# Shaping a minibinder for peptide deformylase

The surface covered by this 72-residue minibinder ran from a pocket lined by strand and helix residues, across a pair of glutamates, to a largely nonpolar helical face near the target's C-terminus. The target was a peptide deformylase from an FCB group bacterium.

Target sequence: MSILKVSQMGHPVLRRVADPVDRDQISSEAFRRLIRDLRETMVAYQGAGLAAPQVHVSNRILVYKSQDVDEVPEITALINPKVEPVDRDMEEEWEGCLSIPRIMGLVPRYRRIRVTAVDEGGEDLSFVSEDFEARVIQHEVDHLDGILYFDRMDDLKALTFRDEHAMFWAEHGEESDGEETS

Starting binder: FDPNPDEWYIRKKLRFVRSPDDLSPAEREKALRALERLAREQGDDPAVRLVIEAVAKRLGPEAEEILRRVLR

Modelled complex:
Amino acid sequence: MSILKVSQMGHPVLRRVADPVDRDQISSEAFRRLIRDLRETMVAYQGAGLAAPQVHVSNRILVYKSQDVDEVPEITALINPKVEPVDRDMEEEWEGCLSIPRIMGLVPRYRRIRVTAVDEGGEDLSFVSEDFEARVIQHEVDHLDGILYFDRMDDLKALTFRDEHAMFWAEHGEESDGEETS
Amino acid sequence: FDPNPDEWYIRKKLRFVRSPDDLSPAEREKALRALERLAREQGDDPAVRLVIEAVAKRLGPEAEEILRRVLR
């Protein structure tokens, strides 16, 4: 069990395009250990997703918290993932990043995506992901391309400290401040 | 990615809820489960605590009782 150090914005690894994983490596003990450590690190940081570059591994690997539906694993690993929008329906919502602590931003993402990847057993995956899960996967795939959520924001005036947002949310219950600024 | 699914659900889906009557029975059950899980897992985080306490007041006495039981 190992909690890996999470890289923070400014470290060059977060701006590098990560290297594909050779399918032969997926069965190795070193790779299985990395996947386990990624899962444990994500849980320790209380995140919903984590990409390998965020722990200084420049490979196309991500983990994310899938929905708990019957016997489905709680944390899914995607290797060499590719995403394509199913349609052009987009939604803005608040995101944070474990590599950018204490800050949130309002980020547009596709509501529905097609994901292709290899699983940790070495098998091909293809599926449609929606809403929250799709948002998380898009966020983590961006890390593999050296993209941070700041790069996707339409308006940087929508950056906020998480604690400030929580206080405002608790006092007023408002989630649409940026939409009224025109 | 931050926050976790339960926090994101609460912040997004429950932002307009003002009373238990704003939710169907199924939606209310889901909201109470998300609230309890978030309280157990992240109730020590001050930002999370502000959010769950606010939403519990909006959801009513059952939700407030869950927080009293789970939080210290």

All structures and outcomes here were computed, and none was checked by experiment. Each step mutated the best design so far, the baseline, and was compared with it. Mutations always refer to the binder.

## Step 1: K12G and R58M

Predicted binding was sharply reduced, and the variant could not be placed reliably. K12, in helix 1, had formed salt bridges with target E91 and E93, while R58, in helix 3, had rested against target W169. Glycine removes the charge and tends to weaken helices, though either mutation could have been responsible.

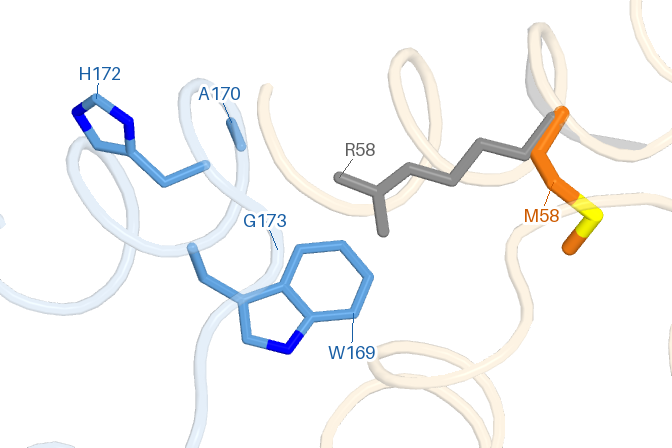
R58M overlaid on the baseline pose near target W169 and A170, with the old side chain gray, the new one orange and target residues blue. In every panel, a dashed line is a polar contact in that particular model; the description keeps to bonds found in a majority of the models.

## Step 2: E41N and Q42M

This helix 2 pair improved predicted binding and became the baseline. M42 still lay against target Q46, without the glutamine's hydrogen bond, and N41 only grazed Q46. Binder P5 gained contact with target A48. Nonpolar packing may have suited this spot, or shedding a negative charge may have helped near an acidic target.

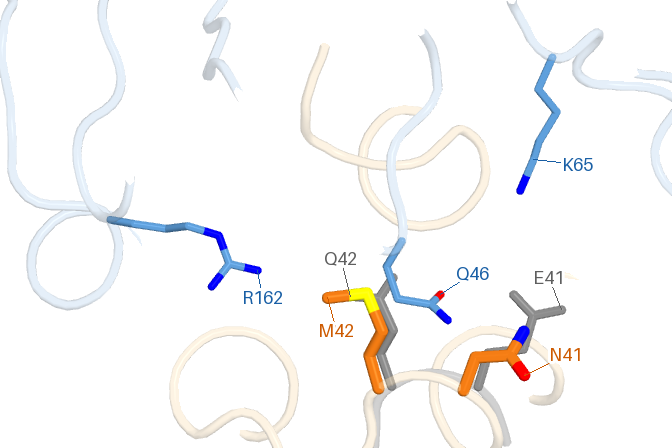
Q42M and E41N with target Q46, K65 and R162.

## Step 3: P5W

Alone, this mutation greatly reduced predicted binding and left no dependable pose. The helix 1 proline had nestled among target A48, K65, Q67 and F132. Tryptophan is much larger and frees the backbone, which this version of the binder apparently could not accommodate.

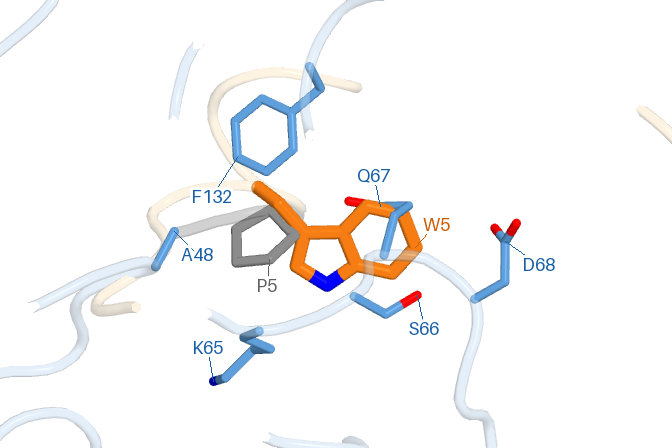
P5W overlaid on the baseline pose among target A48, K65, Q67 and F132.

## Step 4: P3V, P5W and N41R

Predicted binding improved, and all three mutations were kept. In the N-terminal loop, V3 met target E95, where proline had made only glancing contacts. W5 lay against target Q67 and F132, its backbone hydrogen-bonded to D68. R41 formed a salt bridge with target D68, despite approaching the positive K65.

The tryptophan's effect therefore depended on context. A more flexible loop or the new charge pair may have let it settle.

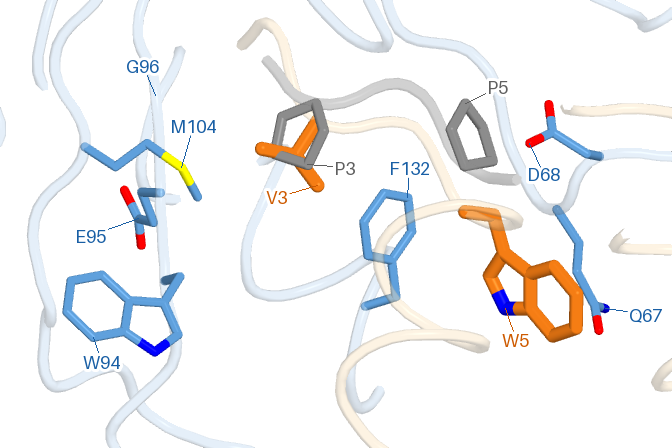
P5W and P3V with target Q67, D68, E95 and F132.

## Step 5: R11E and R15K

Predicted binding was reduced. In helix 1, E11 hydrogen-bonded to target H165 and W169, as R11 had, and added contact with W94. In the following loop, K15 kept target W169 but lost E174. The backbone hydrogen bonds from binder W5 and D6 to target D68 also disappeared. Reversing a charge toward a largely acidic surface was a plausible cost.

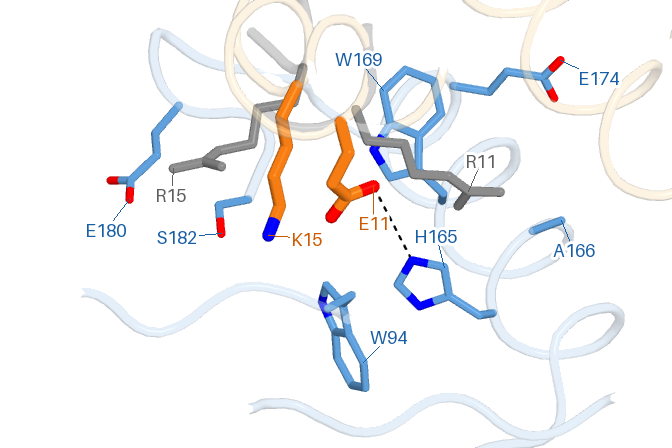
R11E and R15K with target W94, H165, W169 and E174.

## Step 6: R11V, K30S and A47Y

The trio reduced predicted binding severely, with no trustworthy placement. Valine could not reproduce R11's hydrogen bond to target H165, and tyrosine may have crowded the spot where A47, in helix 3, touched target R162. K30, in helix 2, had had no stable target contact. The cause could not be singled out.

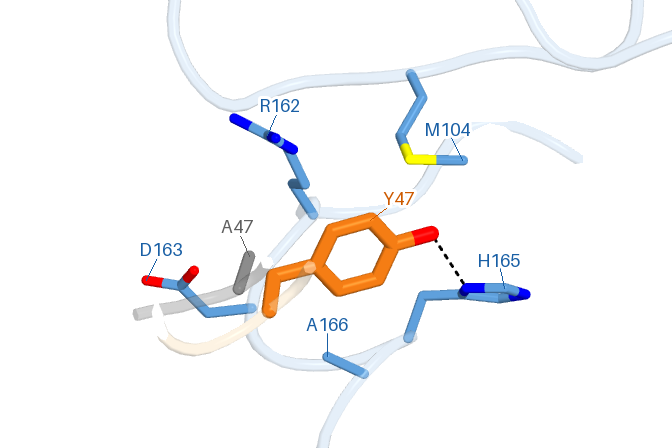
A47Y beside target R162, D163 and A166.

## Step 7: F1M

Predicted binding was essentially unchanged, so F1 stayed. Methionine occupied the same pocket, against target A48, E95, R135, V136 and H139, and kept the backbone hydrogen bonds to A48, G49 and E140. Contact with target F132 lapsed, as did the links from binder W5 and D6 to target D68. An aromatic ring was evidently optional here.

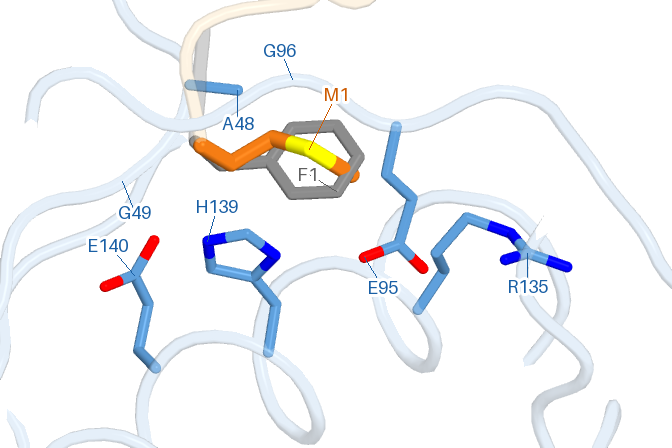
F1M among target A48, G49, E95, R135, H139 and E140.

## Step 8: A34V

This helix 2 mutation improved predicted binding and was carried forward. Neither alanine nor valine touched the target consistently. Binder W5 gained contact with target S66, while hydrogen bonds to target C97 and D68 were lost. The contacts did not explain the gain; better packing within the binder was one possibility.

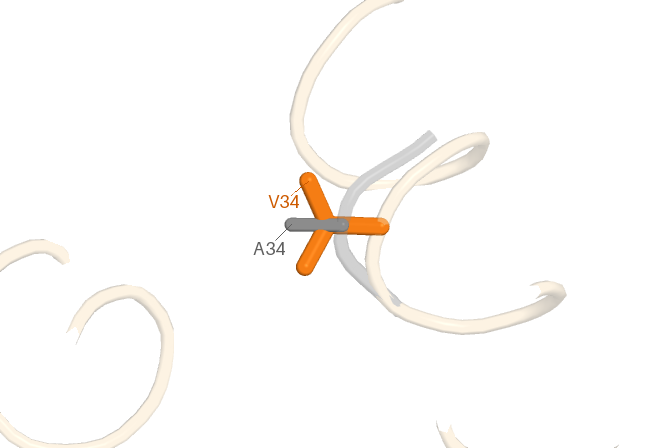
A34V, with no target residue close enough to be drawn.

## Step 9: I10D and K12A

Predicted binding was heavily reduced, and the pose became uncertain. I10, in helix 1, had only brushed target W169, but aspartate could have disturbed the binder's own packing. Alanine removed K12's salt bridges to target E91 and E93. Because alanine favors helices, this loss and step 1 together pointed toward the lysine's charge, although neither tested it alone.

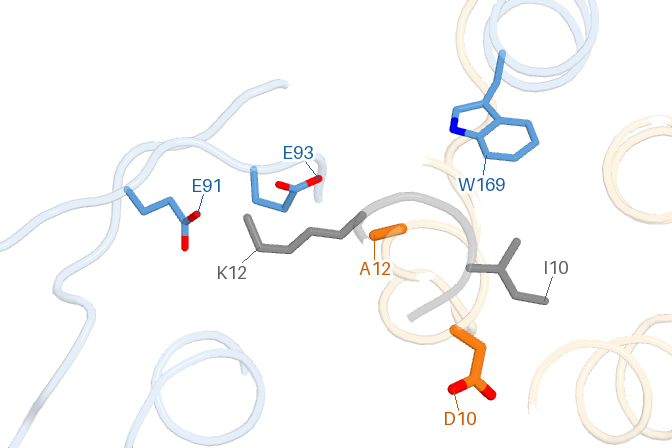
K12A and I10D overlaid on the baseline pose near target E91, E93 and W169.

## Step 10: D2W and K57Q

The result was a large reduction in predicted binding. In the N-terminal loop, W2 kept the aspartate's contacts with target G96, C97 and L98, reached M104 and R162, and hydrogen-bonded to the C97 backbone. Position 57, in helix 3, stayed clear of the target. Binder F1, however, lost its packing against target A48, so the bulky ring may have unseated its neighbor. Extra contact did not make a better design.

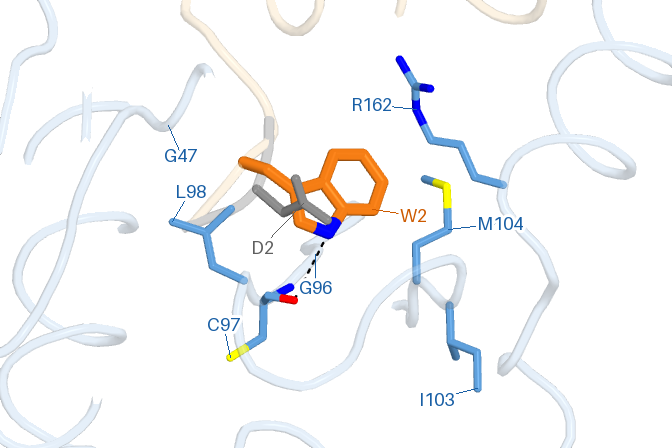
D2W with target G96, C97, L98, M104 and R162.

## Step 11: V3N, E7A and R15M

Predicted binding was markedly reduced, and the binder shifted on the target. N3 made a backbone hydrogen bond with target Q46 and lay against G47 and A48. In helix 1, A7 touched target W169, but E7's salt bridge to R162 was gone. M15 met target G173 instead of W169. Although binder D2 took over the pairing with target R162, it lost C97, and the rearranged interface seemed a poorer fit.

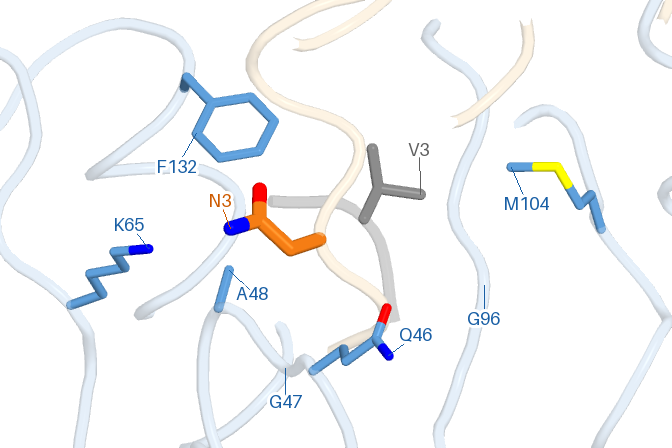
V3N beside target Q46, G47 and A48.

## Step 12: R15K and R37Y

Predicted binding stayed about level, and the baseline was retained. K15 only skimmed target W169. In helix 2, Y37 kept the arginine's contact with target V69 but gave up its salt bridges to D68 and D70. Binder K30 now paired with target D70, perhaps compensating, while binder E7 lost target R162.

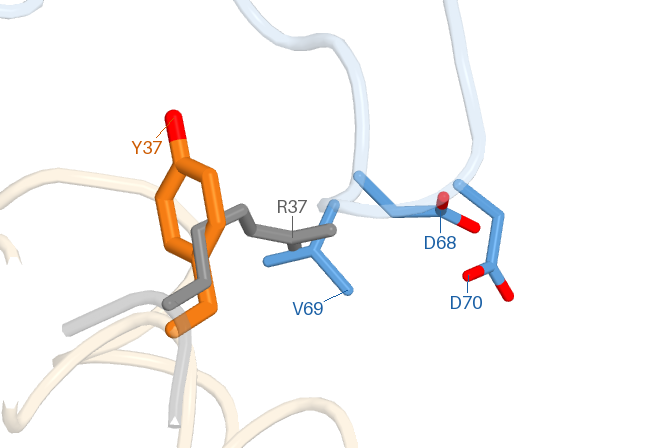
R37Y with target D68, V69 and D70.

## Step 13: F1E and R11I

These mutations sharply reduced predicted binding, leaving no credible pose. Glutamate put a negative charge where F1 had packed against target F132 and V136, close to the acidic E95 and E140. That looked like a poor match, but isoleucine also removed R11's charge and its hydrogen bond to target H165, so the blame could not be divided.

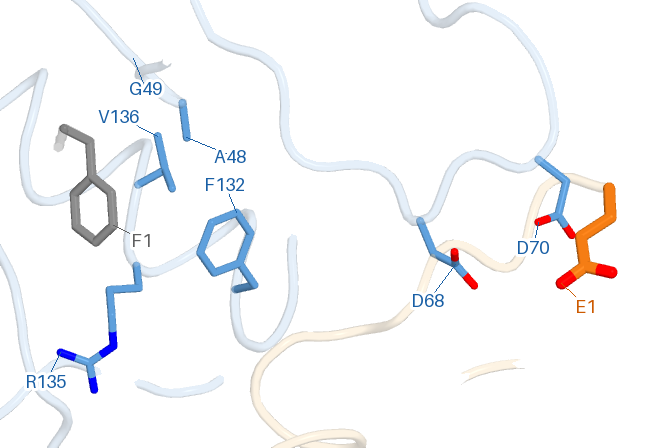
F1E overlaid on the baseline pose near target A48, G49, F132, R135 and V136.

## Step 14: L50I

Predicted binding was effectively unchanged, and L50 remained. Isoleucine covered target A166 and M167 from helix 3, just as leucine had. Binder A47 gained target D163, while W5 lost target S66 and R11 lost its hydrogen bond to target H165. This nonpolar patch seemed indifferent to the branching of the side chain.

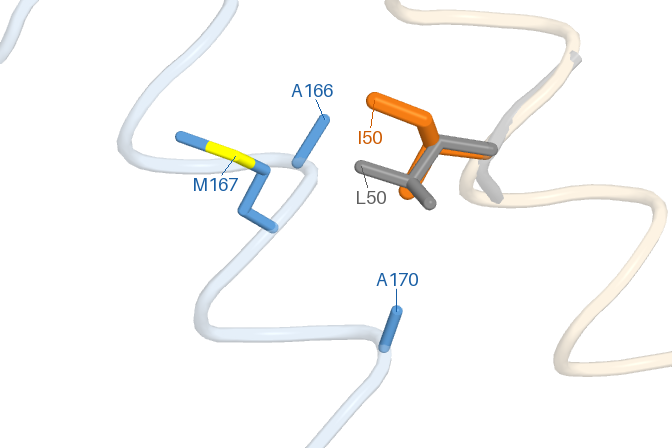
L50I against target A166, M167 and A170.

## Step 15: F1M and R15K

Together these improved predicted binding and gave a new baseline. M1 filled the pocket as in step 7, now adding a backbone hydrogen bond to target H139. K15 made little contact with target W169, and binder R11 lost its bond to target H165. Meanwhile, binder K30 and R33 gained salt bridges to target E71 and D68, respectively.

Neither mutation had brought a gain in earlier settings, so the benefit may have come from a subtle reseating of the binder.

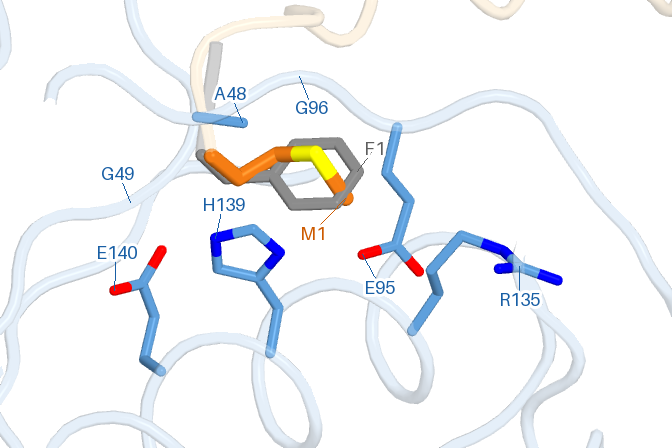
F1M with target A48, G49, H139 and E140.

## Step 16: R37Y and A47I

This combination reduced predicted binding. Y37 again touched target V69 without the salt bridges to D68 and D70, and I47 extended from target R162 to D163. Binder M1 lost its packing on target A48, R11 lost target W169, and K30 lost target E71. Since Y37 had been tolerated in step 12, the larger residue at 47 or weaker charge compensation may have made the difference.

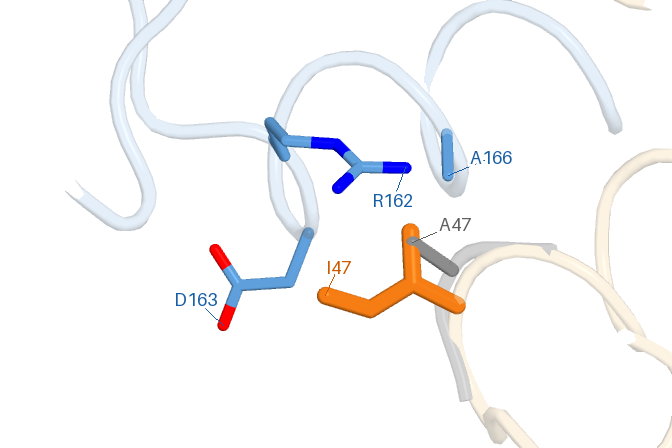
A47I beside target R162, D163 and A166.

## Step 17: N4S

Predicted binding was reduced by this single loop mutation. N4 had hydrogen-bonded to the backbone of target Q46, whereas the shorter serine merely grazed A48 and F132. Binder R11 also lost target W169, and the K30 and R33 salt bridges to target E71 and D68 broke. The asparagine probably helped position the whole binder.

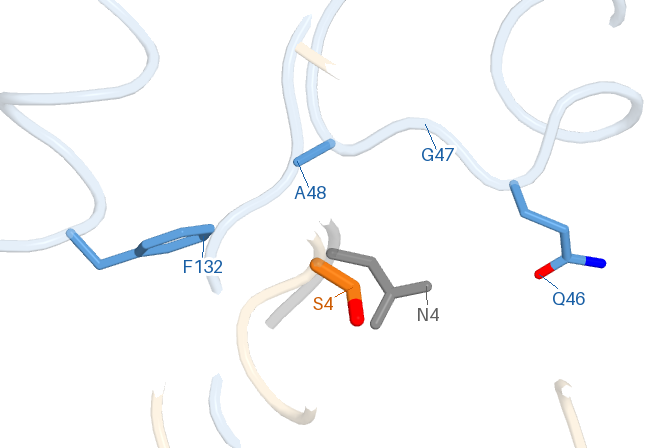
N4S near target Q46, A48 and F132.

## Step 18: I10R, K30R and R33L

Predicted binding was steeply reduced, and no pose was convincing. K30 had paired with target D68 and E71, and R33 with D68 and D70. Arginine preserved the charge at 30, but leucine erased it at 33. I10 had scarcely met target W169, so a charged replacement may instead have upset the binder's fold.

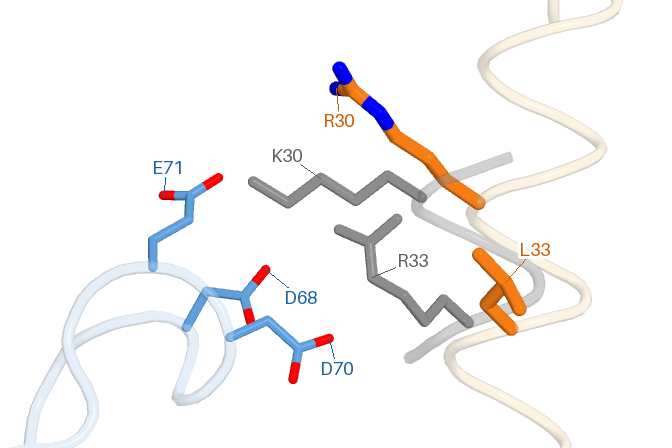
K30R and R33L overlaid on the baseline pose beside target D68, D70 and E71.

## The resulting design

The best design came from step 15 and carried F1M, P3V, P5W, R15K, A34V, E41R and Q42M. Its interface was modelled with confidence, and its predicted binding was greatly improved over the start.

Final binder: MDVNWDEWYIRKKLKFVRSPDDLSPAEREKALRVLERLARRMGDDPAVRLVIEAVAKRLGPEAEEILRRVLR

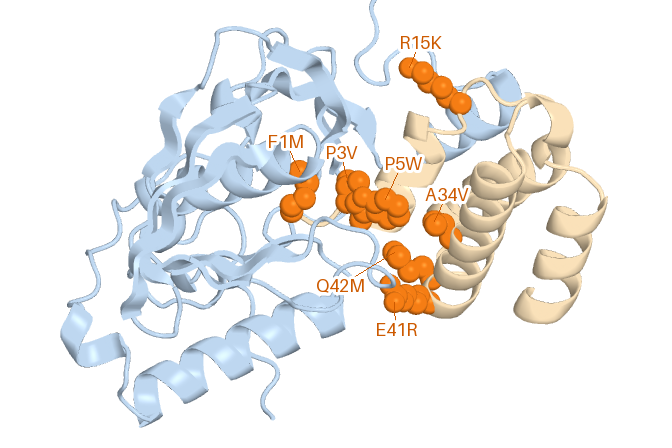
The final complex, with the target pale blue, the binder pale orange and side chains that differ from the start as orange spheres.

## What this target wants

The predictions favored a hydrophobic first residue, methionine or phenylalanine, in the pocket around target V136 and H139, with its backbone bonded to A48, G49 and E140. Behind it, the binder's D2 lay along target G96 to L98, and position 4 preferred asparagine to serine for reaching the target's Q46 backbone. Binder W5 and W8 covered target F132, though W5 was accepted only alongside V3 and R41.

They also favored positive side chains facing the acidic patches: binder K12 opposite target E91 and E93, and binder K30, R33 and R37 opposite target D68, D70 and E71. Every variant replacing binder R11 fared worse, always with other mutations present. On helix 3, nonpolar residues at 50, 51, 54 and 55 covered target A166, M167, W169 and A170, with leucine or isoleucine equally suitable at 50.

The predictions argued against an acid at binder position 1 or 11, a charge at 10, bulk at 2 or 47, and removing the positive charge at 12 or 33. Those warnings all came from combined mutations, so each remained an inference.